User: What surface does this nanobody cover on its target, a helix-turn-helix transcriptional regulator from Pseudomonas?

Target: MKNNQCKAARALLGWSQTDLARESKASQRTIKNFEAGRVEPRQLTLLALIGAFERQGVVMLASGGVDFAAGRVEEGGEL

Starting nanobody: QVQLVESGGGLVQPGGSLRLSCAASGFTLRNHIVSWVRQAPGEGFEWVSSIFRGGYVLDGDSAKGRFTTSRDDAKNTLYLQMSNLQPEDTGVYYCATDLNGYDLLSADSWGQGTQVTVSS

Computed backbone of the complex, before any changes:
Amino acid sequence: MKNNQCKAARALLGWSQTDLARESKASQRTIKNFEAGRVEPRQLTLLALIGAFERQGVVMLASGGVDFAAGRVEEGGEL
Amino acid sequence: QVQLVESGGGLVQPGGSLRLSCAASGFTLRNHIVSWVRQAPGEGFEWVSSIFRGGYVLDGDSAKGRFTTSRDDAKNTLYLQMSNLQPEDTGVYYCATDLNGYDLLSADSWGQGTQVTVSS
């Protein structure tokens, strides 16, 4: 997941960085620095962030975007 | 009666390849975050990779460049294609559902594991 995907996923959910921190258990400072492009988080941190988004139905696209998933990714070709 | 059953482990020489399978029953894998986790003898668990509901794959450091994680929805099965295996890859490989970030004990379901042994 890229930093801009993280910003976009939060925007789809109407979440603040604090909301994402609460839902992922990642620190808000880590999220702030990641979205600003200052750091690349560890892969386990990315697992936690993406997991939080997917529990709310937001998926990372292989193309580098984000969307709401209806659970039909491989049938429709679009999320 | 949710079940995960790993298979495809075995003994291989260094540089060899294996494909592990994780067959799910009682639920649909595509609706979950599904992960590979491994445990070397006498050590703790190590996260290997995850496939997310949308099909996005995230690899741990041990998997990058050598292992490929995939899901076959028609067979309700998760795969781990391992290549260029080394002795440090020896361990029991598990699949697990809905692993929550840093807490490897947070998974909702675990398989019984399949043994991979890399030895010359």

Reply: It covers the target's helix from Gln43 to Arg55 and the nearby strand around Met60. The binder's CDR2 and framework Trp47 provide most contacts, while its CDR3 Tyr102 hydrogen-bonds to target Thr45. Numbering is sequential along each chain, not an antibody scheme. All structures and binding effects here are computed, not measured.

User: Taking the starting nanobody as the reference, what does I33H/D59Y/G101F do?

Reply: Predicted binding is essentially unchanged, so the reference stays. Binder His33 settles against target Gly51, Phe101 meets target Leu44, and binder Asn100 gains a hydrogen bond to target Ser24. However, binder position 59 loses its backbone hydrogen bond to target Gln43. Gains and losses may cancel.

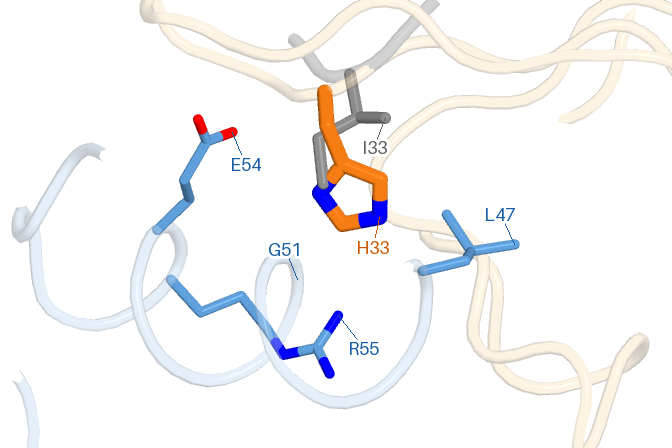
I33H near target Leu47, Gly51, Glu54 and Arg55, with the old side chain gray, the new one orange and target residues blue. Dashes in these pictures mark polar contacts in a single prediction; some don't hold up in repeat predictions, and the text doesn't count them.

User: What about L58W/L99W/G101F?

Reply: It ranks far worse, and no reliable complex emerges. In the reference, binder Leu58 rests on target Leu46 and Leu47, while binder Leu99 and Gly101 graze Leu47. Several large rings may overcrowd this patch, though none can be blamed individually.

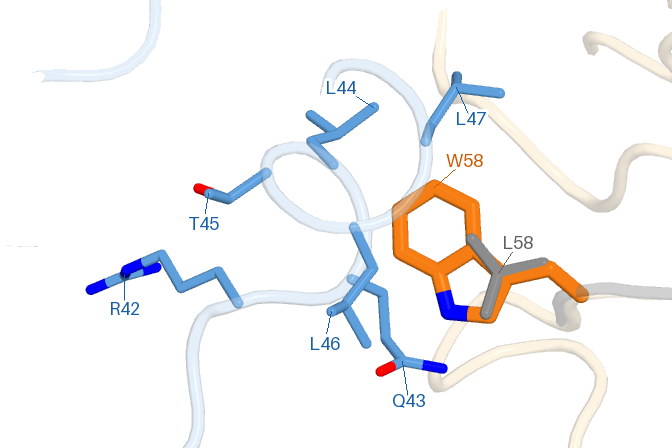
L58W overlaid on the reference pose, beside target Arg42 through Leu47.

User: And G54F/Y56R/L58V/D59P?

Reply: The calculation strongly disfavors it and cannot place the binder with confidence. Binder Tyr56 and Leu58 normally cover the target's hydrophobic Leu46, Leu47, Ile50 and Met60, which a charged arginine and shorter valine may suit poorly. Phenylalanine and proline could also distort CDR2.

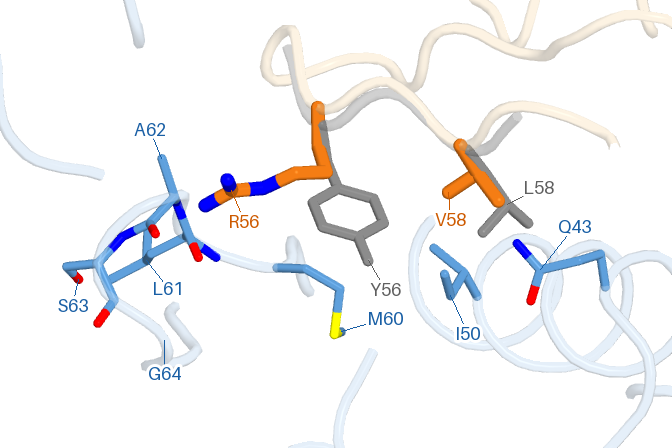
Y56R and L58V overlaid on the reference pose, near target Gln43, Ile50 and Met60.

User: How does D98N/L99I/N100G fare?

Reply: It is a far better predicted binder and becomes the reference. Binder Asn100 only brushed target Lys25, whereas Gly100 makes a backbone hydrogen bond to target Arg55. Binder position 98 still lacks steady contact, and 99 still grazes target Leu47. Glycine's flexibility may let CDR3 settle, but the mutations are not separated here.

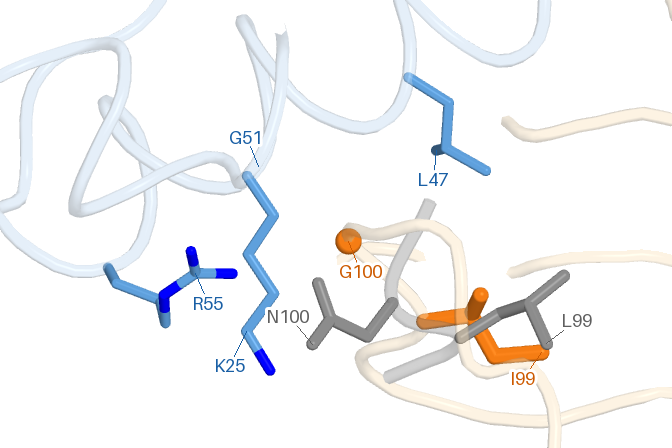
N100G and L99I with target Lys25, Leu47, Gly51 and Arg55.

User: What happens with Y102G?

Reply: It is predicted to weaken binding greatly, leaving no dependable pose. Binder Tyr102 lies against target Lys25, Ala26, Leu44, Thr45 and Ala48 and hydrogen-bonds to Thr45. Glycine has no side chain to do either job.

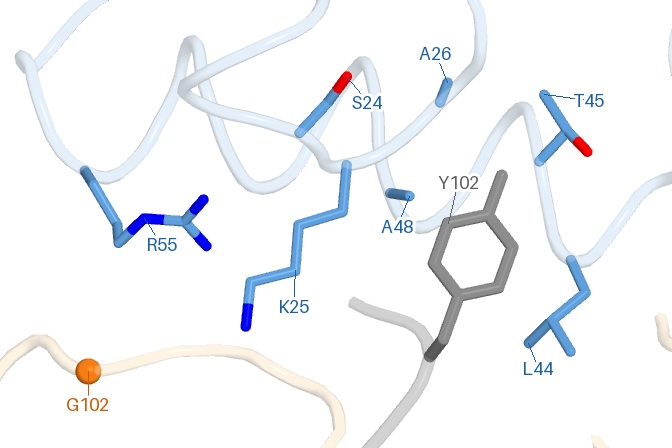
Y102G overlaid on the reference pose, among target Lys25, Ala26, Leu44, Thr45 and Ala48.

User: And Y102W?

Reply: This ranks far worse too, with the binding mode unresolved. Tryptophan is aromatic but bulkier, and lacks the hydroxyl of the binder's tyrosine. The site around target Thr45 seems to need a particular shape and polarity, beyond simply a ring.

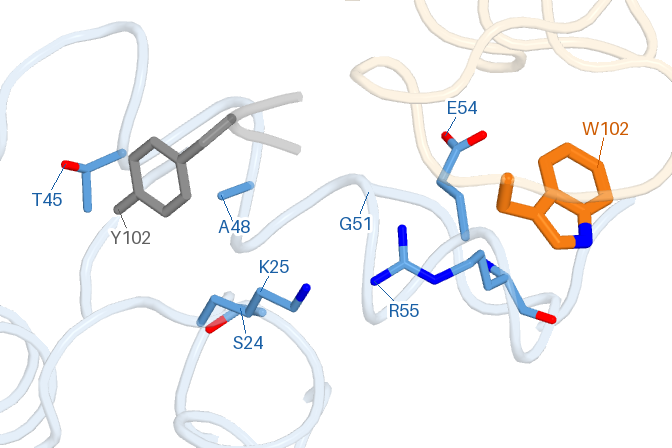
Y102W overlaid on the reference pose, near target Ser24, Lys25, Thr45 and Ala48.

User: What does F52H/Y56F/G100S/Y102N give?

Reply: A much poorer predicted binder, with no trustworthy pose. It alters binder Phe52, which covers target Leu47, Ile50 and Glu54, and binder Tyr56 and Gly100, which hydrogen-bond to target Met1 and Arg55 respectively. Losing binder Tyr102 might suffice, so the other mutations cannot be judged.

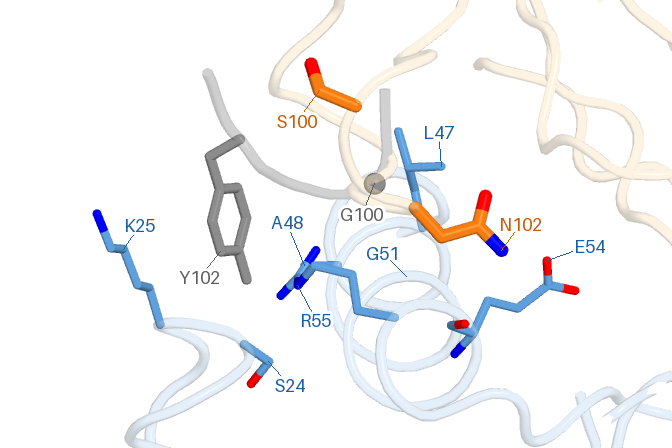
Y102N and G100S overlaid on the reference pose, near target Lys25, Ala48 and Arg55.

User: How about T28A/N98D/I99L?

Reply: It is heavily disfavored by the calculation. Binder positions 28 and 98 have no steady contact before or after. Binder Leu99 and Leu58 gain packing on target Leu47 and Gln43 respectively, yet binder Gly100 loses its bond to target Arg55. Glycine may need Asn98 or Ile99 to position it, although T28A clouds that inference.

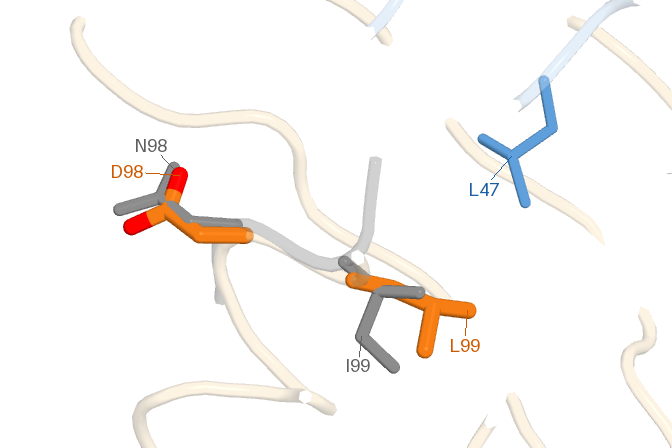
I99L and N98D with target Leu47.

User: What is the effect of R53G?

Reply: Predicted binding weakens sharply, and the pose becomes uncertain. Binder Arg53 packs against target Glu54, hydrogen-bonds with it and forms a salt bridge to it. Glycine removes the positive charge and long side chain, probably costing CDR2 an anchor.

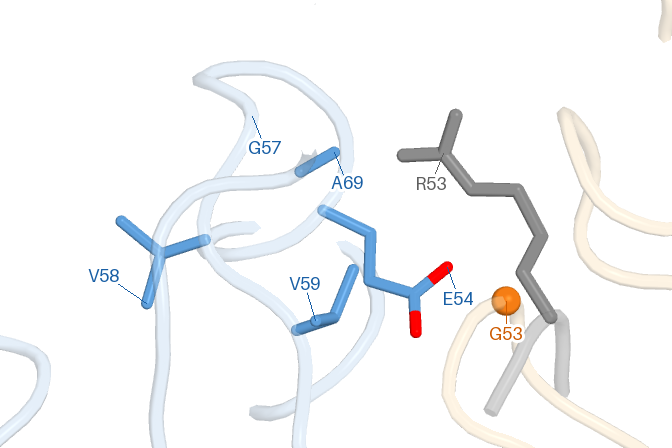
R53G near target Glu54, Gly57, Val59 and Ala69.

User: And G54A?

Reply: It ranks better and is carried forward as the reference. Binder Gly54 only skimmed target Glu54, Val59 and Met60, while alanine packs against that valine. The added methyl plausibly fills a small hydrophobic gap beside the strand.

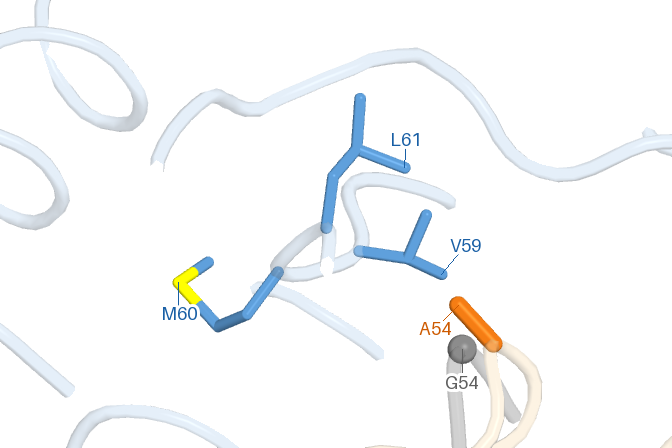
G54A beside target Val59, Met60 and Leu61.

User: What comes of H32K/Y56L/L105R/D108S?

Reply: This design is predicted to strengthen binding and becomes the reference. Binder Leu56 keeps tyrosine's contact with target Met60 but gives up the Met1 hydrogen bond and Ile50 packing; binder Leu58 now reaches Ile50. Binder Ser108 newly brushes target Gly76 and Gly77, while binder positions 32 and 105 still make no steady contact. The added net positive charge might suit the target's acidic tail, but no mutation is isolated.

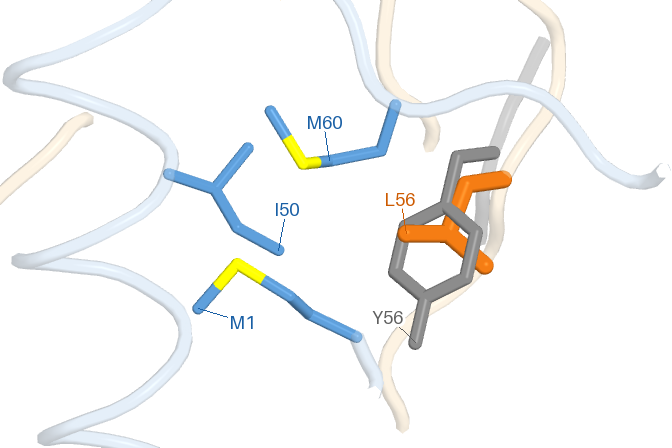
Y56L with target Met1, Ile50 and Met60.

User: How does R53H/L58P/Y102T compare?

Reply: It ranks much worse, without a credible pose. The mutations replace the binder's salt bridge partner for target Glu54, its leucine on target Leu46, Leu47 and Ile50, and its tyrosine at target Thr45. Any of these losses could contribute.

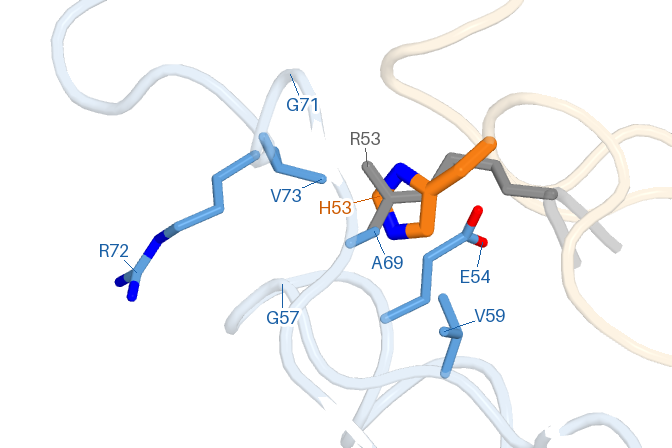
R53H near target Glu54, Val59, Gly71 and Val73.

User: What about G101F by itself?

Reply: The calculation disfavors it by a wide margin. Binder Gly101 lightly touched target Leu44, Leu47 and Ala48. Phenylalanine packs on Ala48, but binder Gly100 loses its bond to target Arg55, and binder Tyr102 leaves target Ala26 and Leu44. The ring seems to displace its neighbors. Its tolerance in I33H/D59Y/G101F may reflect that design's different CDR3 or accompanying mutations.

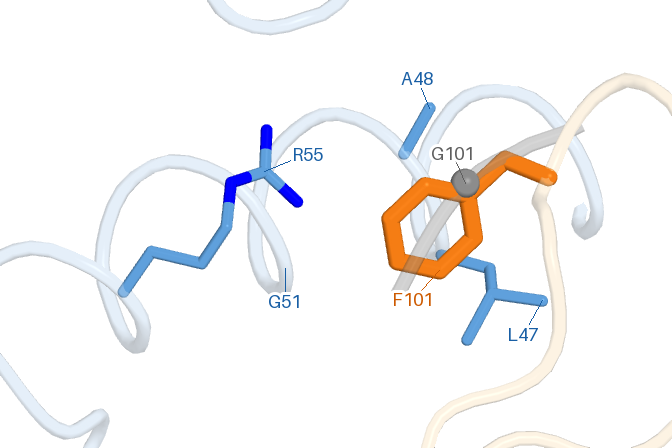
G101F with target Leu47, Ala48, Gly51 and Arg55.

User: And Y102E?

Reply: It is a poorer predicted binder. Glutamate forms a salt bridge with target Arg42 and still touches Leu44, but tyrosine's broader packing and Thr45 hydrogen bond disappear, as does binder Gly100's bond to target Arg55. The new charge pair may compensate in part.

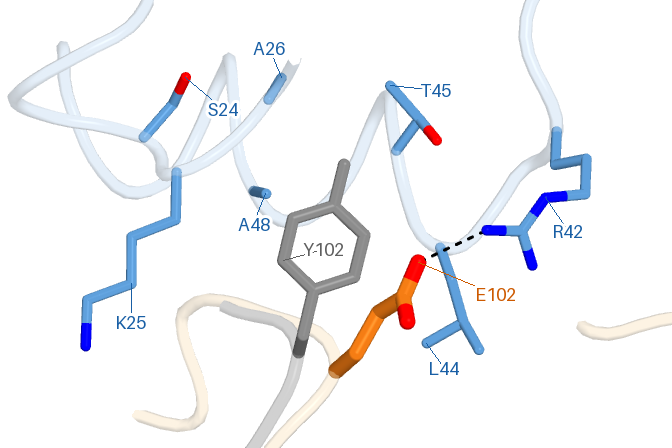
Y102E near target Lys25, Arg42, Leu44 and Thr45.

User: What does R53G/L56I/D59M do?

Reply: It is predicted to weaken binding substantially. Binder Ile56 still contacts target Met60, and binder Met59 keeps the backbone bond to target Gln43, but binder Gly53 holds nothing steadily. The pose shifts, pulling binder Phe52 off target Leu47 and Glu54, and binder Ala54 off target Val59. Given the result for R53G alone, the missing arginine is the likeliest cause.

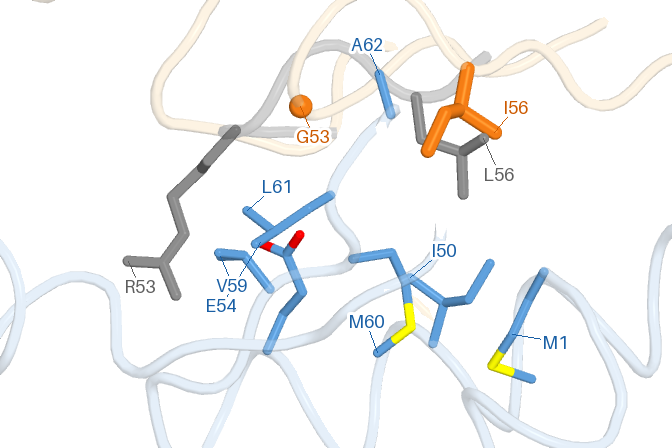
R53G and L56I near target Ile50, Glu54, Val59 and Met60.

User: And F52S/N98P/Y102L/S106N?

Reply: It ranks far worse, and its placement is unreliable. The binder loses the Phe52 and Tyr102 rings from the target helix. It also replaces Asn98, which now rests on target Val73, and Ser106, which hydrogen-bonds to target Glu75 and Gly76. Their separate effects are unknown.

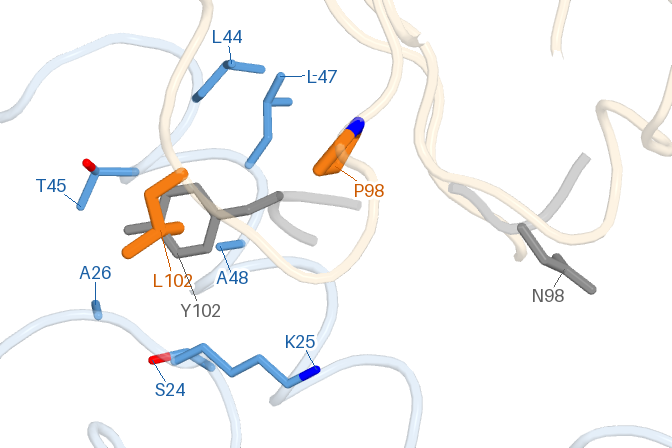
Y102L and N98P overlaid on the reference pose, near target Lys25, Leu44, Thr45 and Ala48.

User: Which design is best overall, and what does this target want?

Reply: The best carries H32K/G54A/Y56L/D98N/L99I/N100G/L105R/D108S. It ranks far better than the start, with a confidently predicted interface.

Final nanobody: QVQLVESGGGLVQPGGSLRLSCAASGFTLRNKIVSWVRQAPGEGFEWVSSIFRAGLVLDGDSAKGRFTTSRDDAKNTLYLQMSNLQPEDTGVYYCATNIGGYDLRSASSWGQGTQVTVSS

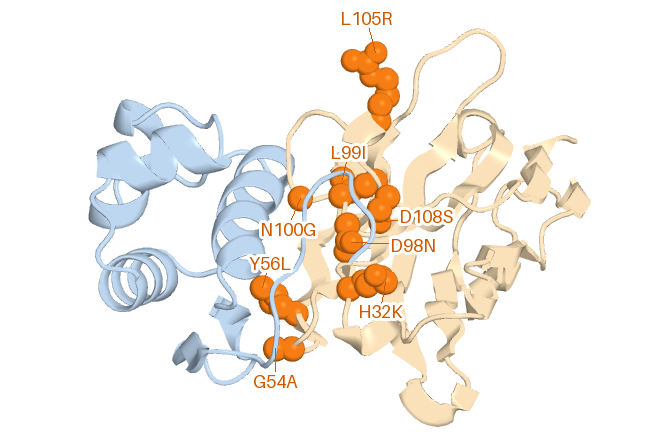
The whole final complex, with the target pale blue, the binder pale orange and side chains differing from the start as orange spheres.

The predictions favor two binder anchors: Arg53, whose positive charge pairs with target Glu54, and Tyr102, which packs and hydrogen-bonds at target Thr45. Between them, hydrophobic binder residues Trp47, Phe52 and Leu58 cover the helix around target Leu47, though none is varied alone. On the target's strand, Val59 suits a small binder Ala54, and Met60 accepts binder Leu56.

In the binder's CDR3, the calculation favors Asn98, Ile99 and Gly100 together, with a backbone hydrogen bond to target Arg55, and glycine at 101. Binder Ser106 meets the target's tail, though its importance is unresolved. The predictions argue against removing Arg53, replacing Tyr102 even with tryptophan, or adding bulk at 101 in this loop, where a new contact comes at the cost of established ones.